The target is a bacterial protein of the SMI1/KNR4 family. Its binding site spans helices, strands and loops, mixing aromatic side chains and exposed backbone with many acidic residues. The starting design is a 78-residue minibinder that lays two helices across it.

Target sequence: MYSRLHNDNIGSVSSGTMRPEDLIPAFLWELEHQSKLLKGHKGLIEEINTRMESDEYYETEDADYDLEALFDALNEYCMPYFYFGAHPGDGADFGYWLCEDFKYNFDGLKVDDLSDIPTGYTGEVLQVNDHGNMTLYYCSLGRLYEIWSIV

Starting binder: MELTAAELELLIEFLEAELEEVKAQVKEGMREYIKAFRQGPSNSPESQAAERRYLGYASAFRTIFYQLFRARRRLARA

In silico complex, binder last:
């Protein structure tokens, strides 16, 4: 098990269904379990939980708006260069994914070996090892601070 | 040629407006795909067409979302 808690927002949150009856509880649960809720999101959770008490909730326009609000809310919790939404190849697989353009348009330093970082470099460093694992760092004053790591 | 901080601020404002437009398209596509999913088999031509439209909107969203995030990171370094 990796010891890093900063990777909690990666991968699938809901898959195999486009039913609001499945999507809304999954997105709501994901939002409820963020380590620190951003302003307004506790209220959003309470409002949705209240509306969900109605047997007809999923037939209403409110469910449509709530799903959209949850989509917007979860996009505020993404790790740097990630988005929340559909997987590029599967419209029913919602999660936190690395933006495709990042792989080709990263502005910082790319290295396969951390020893290749120039002395005095300050900025972001993306390490991609021989297995395709990616680790994003911030480098300052000769020190590396891990931002995230993915396999 | 790098953008100045002032140019980055203008780019960010533009991308923020574009993001709101593309988010609306994604939300519309999502509603249409949900509707198709409820009304037919997941592998029907209608469901697959709805998925393709939705994925197209989602692709546009991801492009703008990334460009905005990138512009904000550049401004923070300026």
């Amino acid at each position: 098990m990796y010891s890093r808690l900063h990777n909690d927002n990666i991968g699938s949150v809901s898959s195999g269904t486009m039913r609001p009856e499945d999507l809304i509880p999954a997105f709501l649960w994901e939002l409820e379990h963020q380590s620190k809720l951003l302003k307004g999101h506790k209220g959003l959770i309470e409002e949705i939980n209240t509306r969900m008490e109605s047997d007809e909730y999923y037939e209403t326009e409110d469910a449509d708006y709530d799903l959209e609000a949850l989509f917007d809310a979860l996009n505020e919790y993404c790790m740097p260069y990630f988005y929340f939404g559909a997987h590029p190849g599967d419209g029913a697989d919602f999660g936190y994914w690395l933006c495709e353009d990042f792989k080709y348009n990263f502005d910082g330093l790319k290295v396969d070996d951390l020893s290749d970082i120039p002395t005095g470099y300050t900025g972001e460093v993306l390490q991609v090892n021989d297995h395709g694992n990616m680790t994003l760092y911030y480098c300052s004053l000769g020190r590396l601070y891990e931002i995230w790591s993915i396999v | 040629m790098e953008l100045t901080a002032a140019e980055l601020e203008l780019l960010i404002e533009f991308l923020e407006a574009e993001l709101e437009e593309v988010k609306a398209q994604v939300k519309e596509g999502m509603r249409e795909y949900i509707k198709a999913f409820r009304q037919g088999p997941s592998n029907s031509p209608e469901s697959q067409a709805a998925e393709r439209r939705y994925l197209g909107y989602a692709s546009a969203f991801r492009t703008i979302f990334y460009q905005l995030f990138r512009a904000r990171r550049r401004l923070a370094r300026a």

All structures and binding outcomes here are predictions from modeled interfaces, not measurements. Each trial mutates the parent, meaning the best binder so far.

## Trial 1

I34W/E51K changes both helices. Binder I34 packs against target M18 and P20, while E51 hydrogen-bonds to the target's G91 backbone, close to the like-charged D90. The pair is predicted to diminish binding sharply, leaving no reliable pose. Tryptophan may be too bulky, or lysine may forfeit the backbone bond.

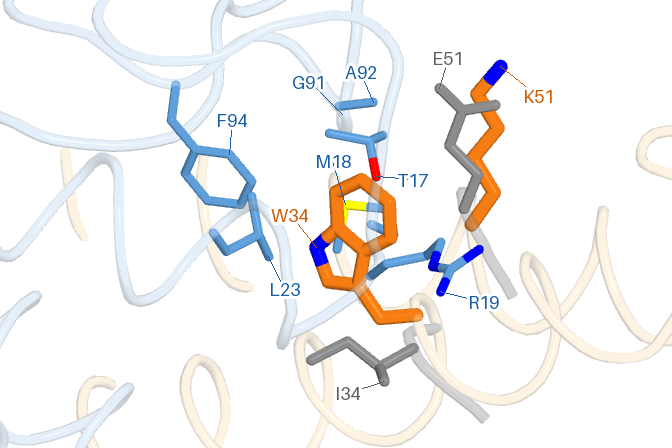
I34W/E51K overlaid on the parent's pose near target M18, R19 and G91, with old side chains gray, new ones orange and target residues blue. Throughout, dashed lines are the polar contacts of just the one model drawn; only those that persist from model to model count as bonds in the text.

## Trial 2

E51K/Y66F pairs that charge reversal with a change on helix 2, where binder Y66 nestles among target Y81, C99, D101, F102 and N105 and bonds to the N105 backbone. Predicted affinity decreases steeply, and the placement becomes uncertain. Either mutation could cost a hydrogen bond.

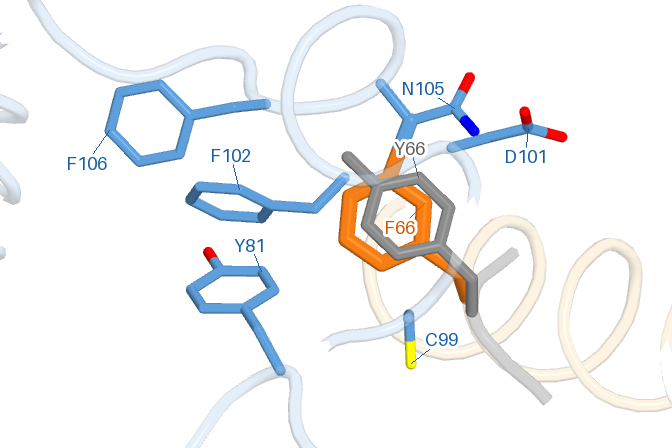
Y66F among target Y81, F102 and N105.

## Trial 3

K27N/Y66V shortens both that tyrosine and binder K27, which lies against target E68 and forms a salt bridge with D72. This is expected to be a much weaker binder. No dependable complex emerges, plausibly because a favorable charge and a well-packed ring disappear together.

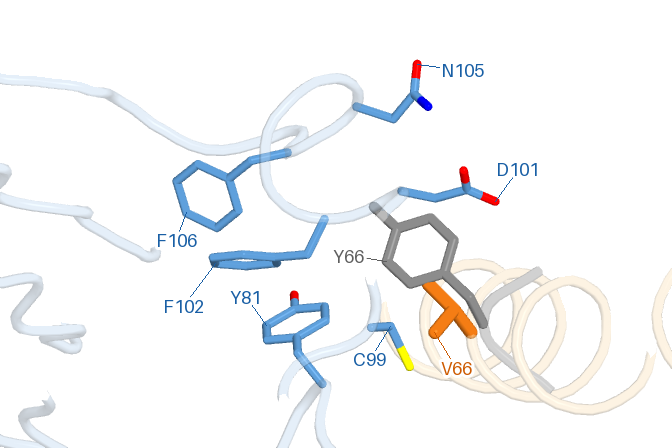
Y66V on the parent's pose, near target Y81, F102 and N105.

## Trial 4

Y54Q replaces a helix 2 ring resting on target A86, G91 and F94. It is predicted to weaken binding greatly, with no convincing pose. This nonpolar patch probably needs a broad surface that flexible, polar glutamine cannot supply.

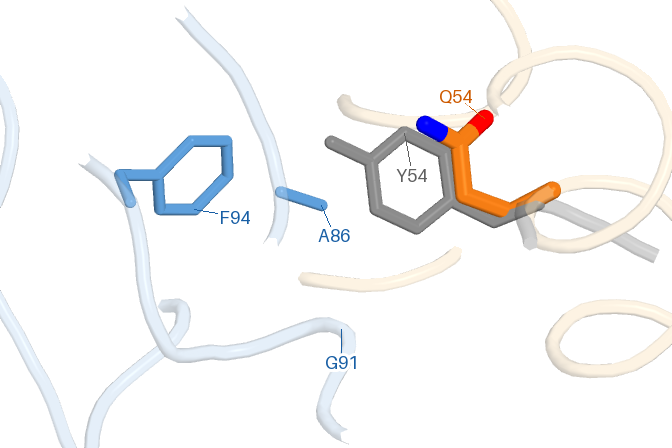
Y54Q on the parent's pose, beside target A86, G91 and F94.

## Trial 5

K23Y/I34F puts rings on helix 1, replacing binder K23, salt-bridged to target D72, and I34, which contacts target M18 and P20. The variant is predicted to bind far worse and has no trustworthy pose. The lost charge, crowding at position 34, or both could be responsible.

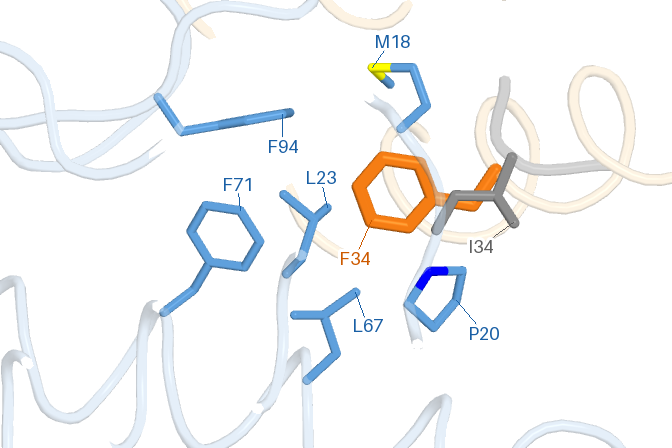
I34F near target M18, P20 and L67.

## Trial 6

E51K/R73Y alters binder E51, beside the target's D90–G91 loop, and R73, which pairs with target E124. Predicted affinity decreases drastically, and the complex is poorly defined. Lysine opposite D90 looks attractive, yet has rescued none of its partner mutations, though its own effect is unresolved.

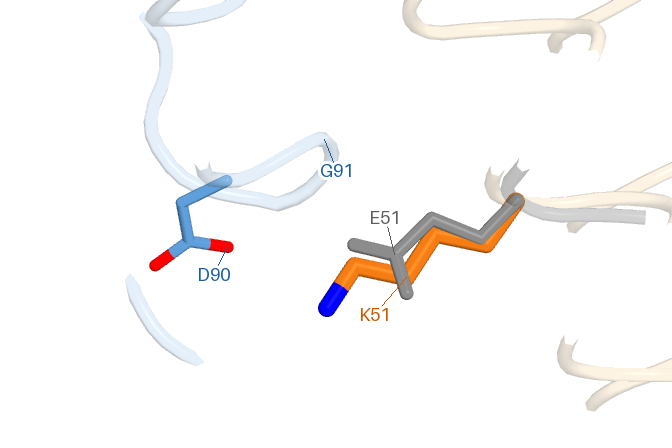
E51K on the parent's pose, beside target D90 and G91.

## Trial 7

Y66F alone removes only the hydroxyl from the binder tyrosine that bonds to the target's N105 backbone. It is predicted to diminish binding severely, with no settled pose. The hydroxyl probably anchors the ring, and its loss could suffice to explain trials 2 and 3.

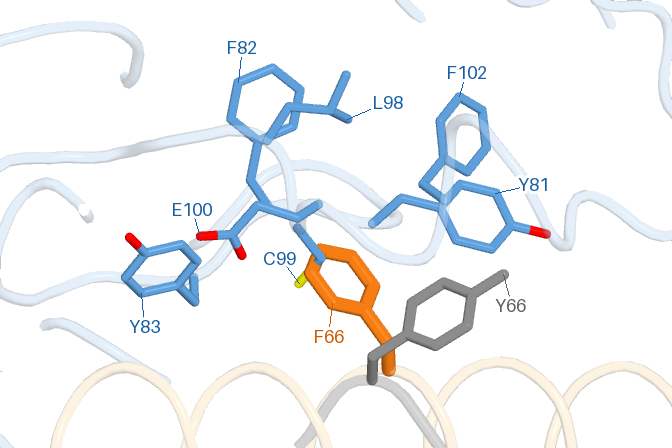
Y66F on the parent's pose, near target Y81, C99 and F102.

## Trial 8

T63R lengthens a helix 2 residue that only grazes target D101. Despite the complementary charge, it is expected to be a far weaker binder and cannot be placed reliably. The contacts offer no explanation.

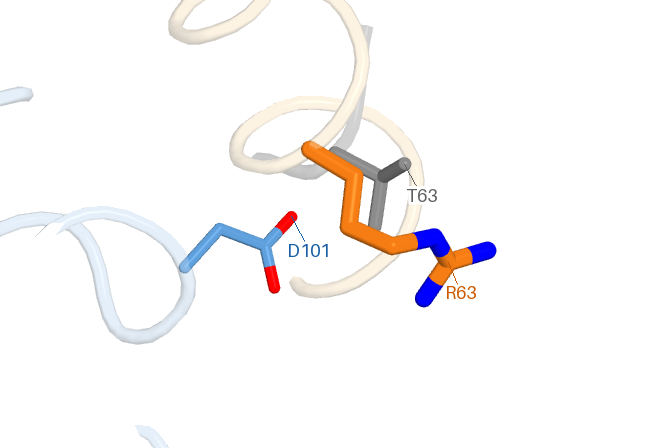
T63R on the parent's pose, beside target D101.

## Trial 9

I34S/A58N introduces polar groups at binder I34, against target M18 and P20, and at A58, which has no persistent contact. The pair is predicted to boost binding greatly and becomes the parent. S34 still touches target M18 and now bonds to its backbone, while N58 bonds to the target's A86 backbone. Satisfying exposed backbone groups is the likely benefit, though neither mutation is tested alone.

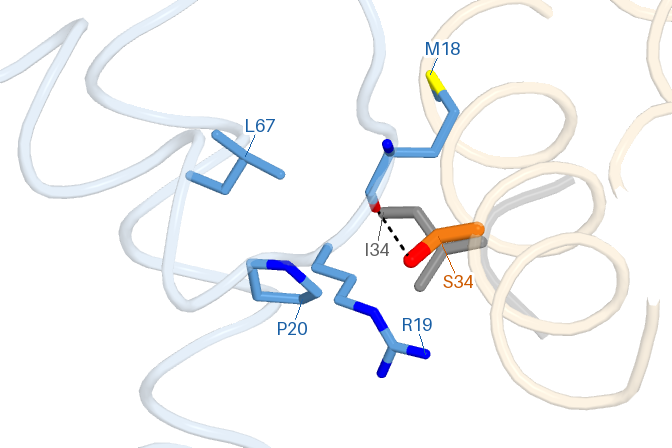
I34S beside target M18, R19 and P20.

## Trial 10

R38W replaces a helix 1 arginine that pairs with target E21 but also sits near the positive R19. It is predicted to bind much worse, without a credible pose. Losing the salt bridge or adding a rigid ring probably outweighs any relief from repulsion.

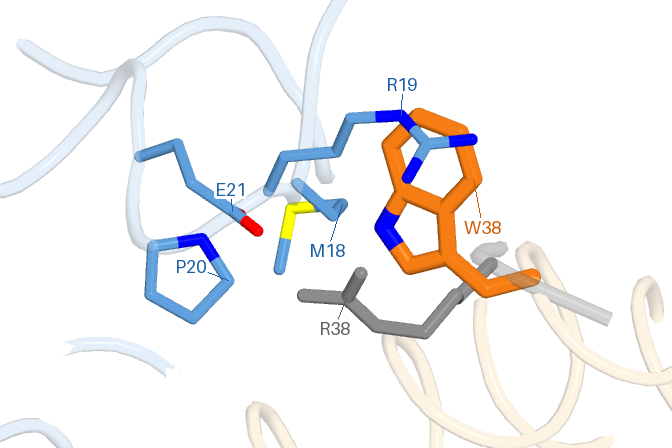
R38W on the parent's pose, near target R19, P20 and E21.

## Trial 11

S34Y/R73E changes the binder serine bonded to target M18, and R73, which bonds to target Y81 and pairs with E124. Predicted affinity decreases dramatically, and no clear pose remains. Glutamate should repel E124, while tyrosine may crowd the M18 loop.

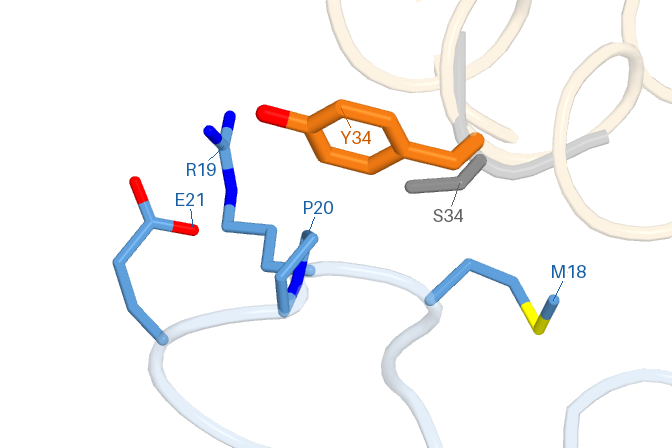
S34Y on the parent's pose, near target M18, R19 and P20.

## Trial 12

L55I/R62L alters binder L55, against target G91, and R62, which lies on target Y83 and P88 and pairs with E100. The combination is predicted to weaken binding substantially. I55 merely brushes P88, and L62 keeps only Y83. Arginine probably suits this spot by providing both packing and charge, though L55I may share the blame.

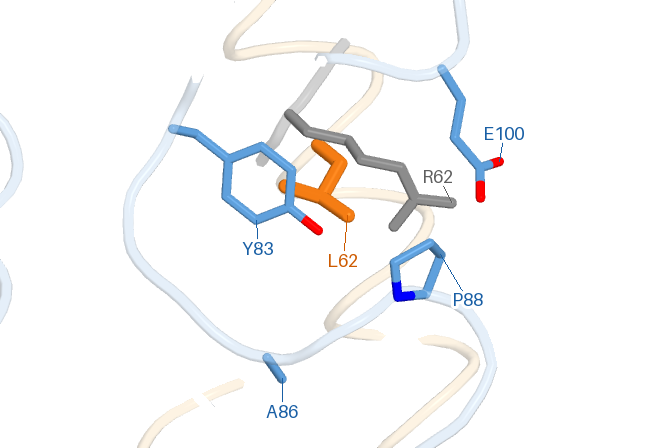
R62L near target Y83, P88 and E100.

## Trial 13

T63R/Y66S changes binder T63, at the fringe of target D101, and Y66, in its pocket by target Y81, F102 and N105. This is expected to be a much weaker binder. R63 finds no lasting partner; S66 touches C99 and bonds to D101 but loses the rest of the pocket. A hydroxyl apparently cannot substitute without the ring's reach, although T63R is also unfavorable alone.

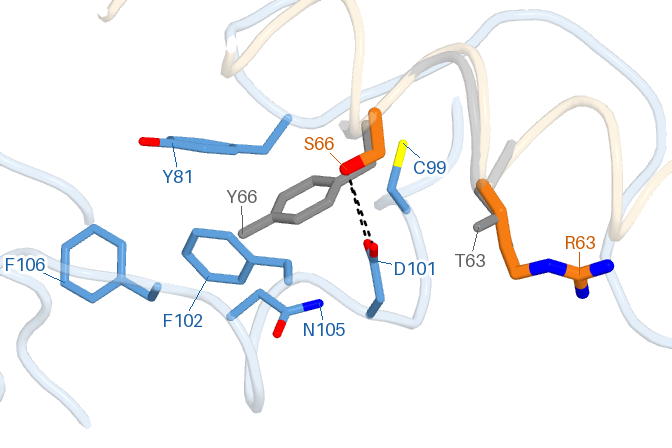
T63R/Y66S near target C99, D101 and N105.

## Trial 14

F61W enlarges a helix 2 ring lying against target F71, N75 and Y83. It is predicted to strengthen binding and is carried forward. W61 keeps N75 and Y83 but leaves F71, while binder M30 and Y54 gain contact with target M18. The larger ring may fill the space better, but those M18 contacts also appear in trials 12 and 13, so the cause is unclear.

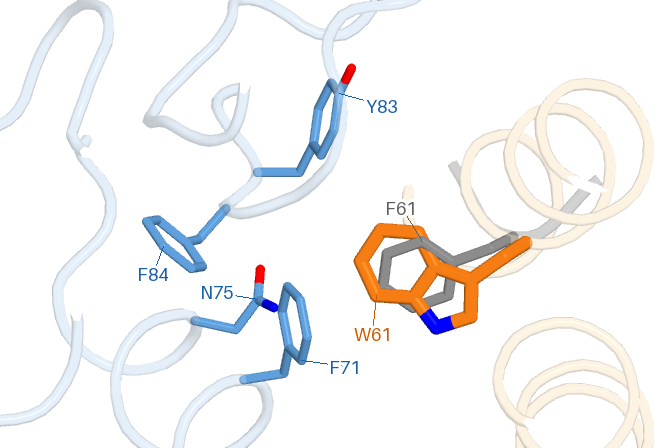
F61W among target F71, N75 and Y83.

## Trial 15

R31N/F65I changes binder R31, salt-bridged to target D64, and F65, packed against target N75, Y83 and C99. The variant is predicted to bind far worse. N31 makes no stable contact, and I65 only skims Y83 and C99. Both replacements seem too short to do the original jobs.

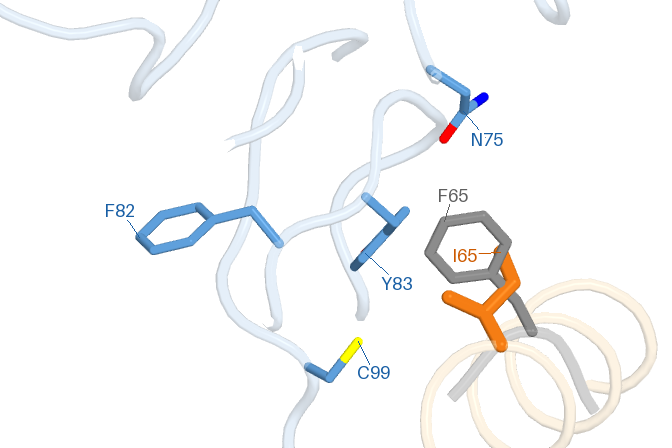
F65I near target N75, Y83 and C99.

## Trial 16

R70N/R73Y removes two helix 2 charges: R70 lies on target N105 and pairs with D107, while R73 bonds to target Y2 and pairs with E124. Predicted affinity decreases. N70 hardly reaches target Y81, whereas Y73 packs against Y2 and E124 and hydrogen-bonds to the latter. These neutral contacts probably fall short of the lost salt bridges.

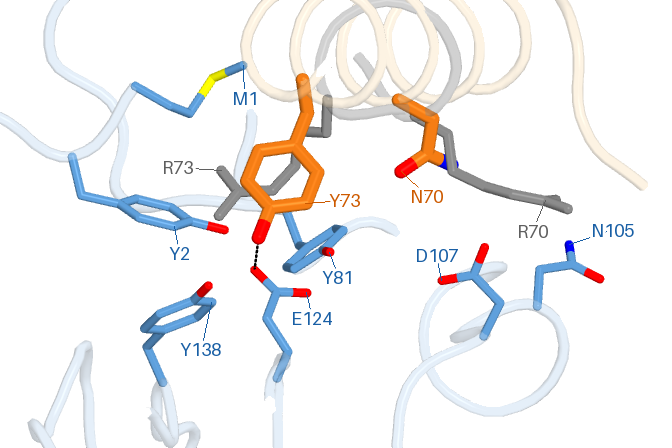
R70N/R73Y near target Y2, D107 and E124.

## Trial 17

Y33W/R38Y alters binder Y33, resting on target M18 and G91, and R38, which in this parent only grazes target P20. The pair is predicted to diminish binding heavily and yields no reliable complex. A ring at 38 may again fit poorly, but tryptophan at 33 could also be responsible.

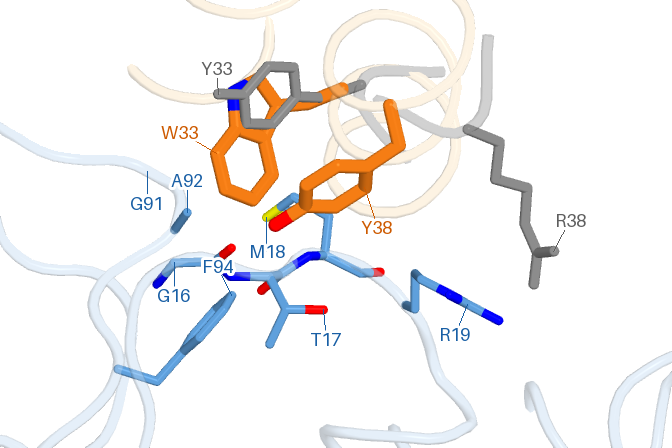
Y33W/R38Y on the parent's pose, near target M18, R19 and G91.

## Trial 18

G40F/R77Y changes binder G40, a loop residue without steady target contact, and R77, which just reaches target D107 from the end of helix 2. The pair is predicted to boost binding and becomes the parent. F40 remains unengaged, while Y77 packs against target E124 and Y138 and bonds to E124. Tyrosine likely extends the interface, though an indirect effect of F40 remains possible.

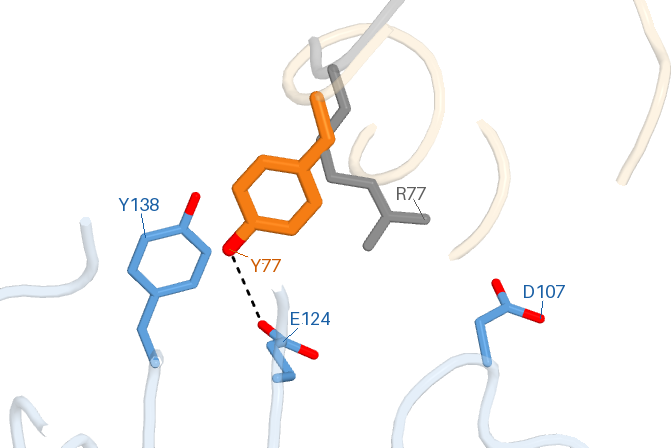
R77Y near target D107, E124 and Y138.

## Trial 19

K27Y/M30I changes binder K27, which lies along target D64 and Y65 and pairs with E68, and M30, packed among target M18, L67, F71 and F94. This is expected to be a weaker binder. Y27 packs on E68 and F71 and bonds to D72 and the E68 backbone, but I30 retains only F71. Reduced nonpolar packing and the loss of lysine's charge may outweigh the new bonds.

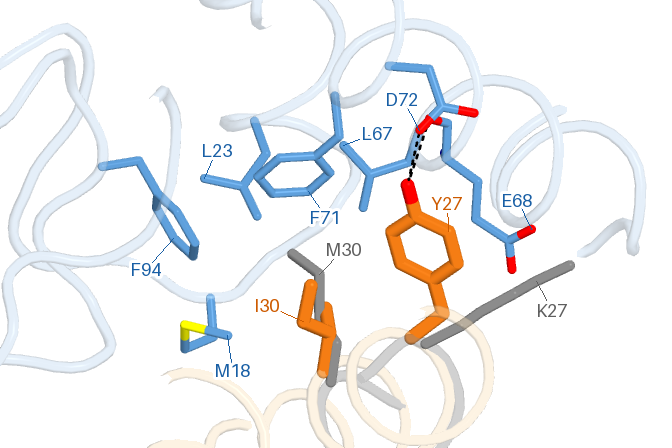
K27Y/M30I near target M18, E68, F71 and F94.

## What the target wants

The best design comes from trial 18. It carries I34S/G40F/A58N/F61W/R77Y and is predicted to bind far better than the start, with a confidently modeled interface.

Final binder: MELTAAELELLIEFLEAELEEVKAQVKEGMREYSKAFRQFPSNSPESQAAERRYLGYNSAWRTIFYQLFRARRRLAYA

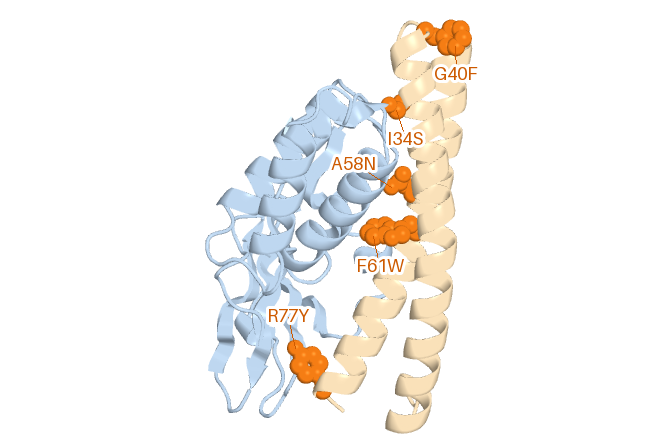
The final complex, with the target pale blue, the binder pale orange and side chains that differ from the start as orange spheres.

The predictions favor an aromatic center on binder helix 2. The clearest evidence, from single mutations, supports Y54 on the target's A86/G91/F94 patch, W61 against target N75 and Y83, and Y66 with both ring and hydroxyl. Paired mutations also suggest keeping binder F65 and flexible M30, and adding Y77 beside target Y138.

Around that center, they favor long, positive side chains at binder positions 23, 27, 31, 38, 62, 70 and 73, facing the target's carboxylates. Near exposed target backbone, small polar residues do well together: S34 and N58, although the N58 bond is not steady in the final model.

The predictions argue against shrinking the central rings, placing tryptophan at 38 or arginine at 63, and trading away salt bridges. Rings at 34 and lysine at 51 are also suspect, though tried only in pairs. A nearby target acid is not, by itself, reason to add a positive charge.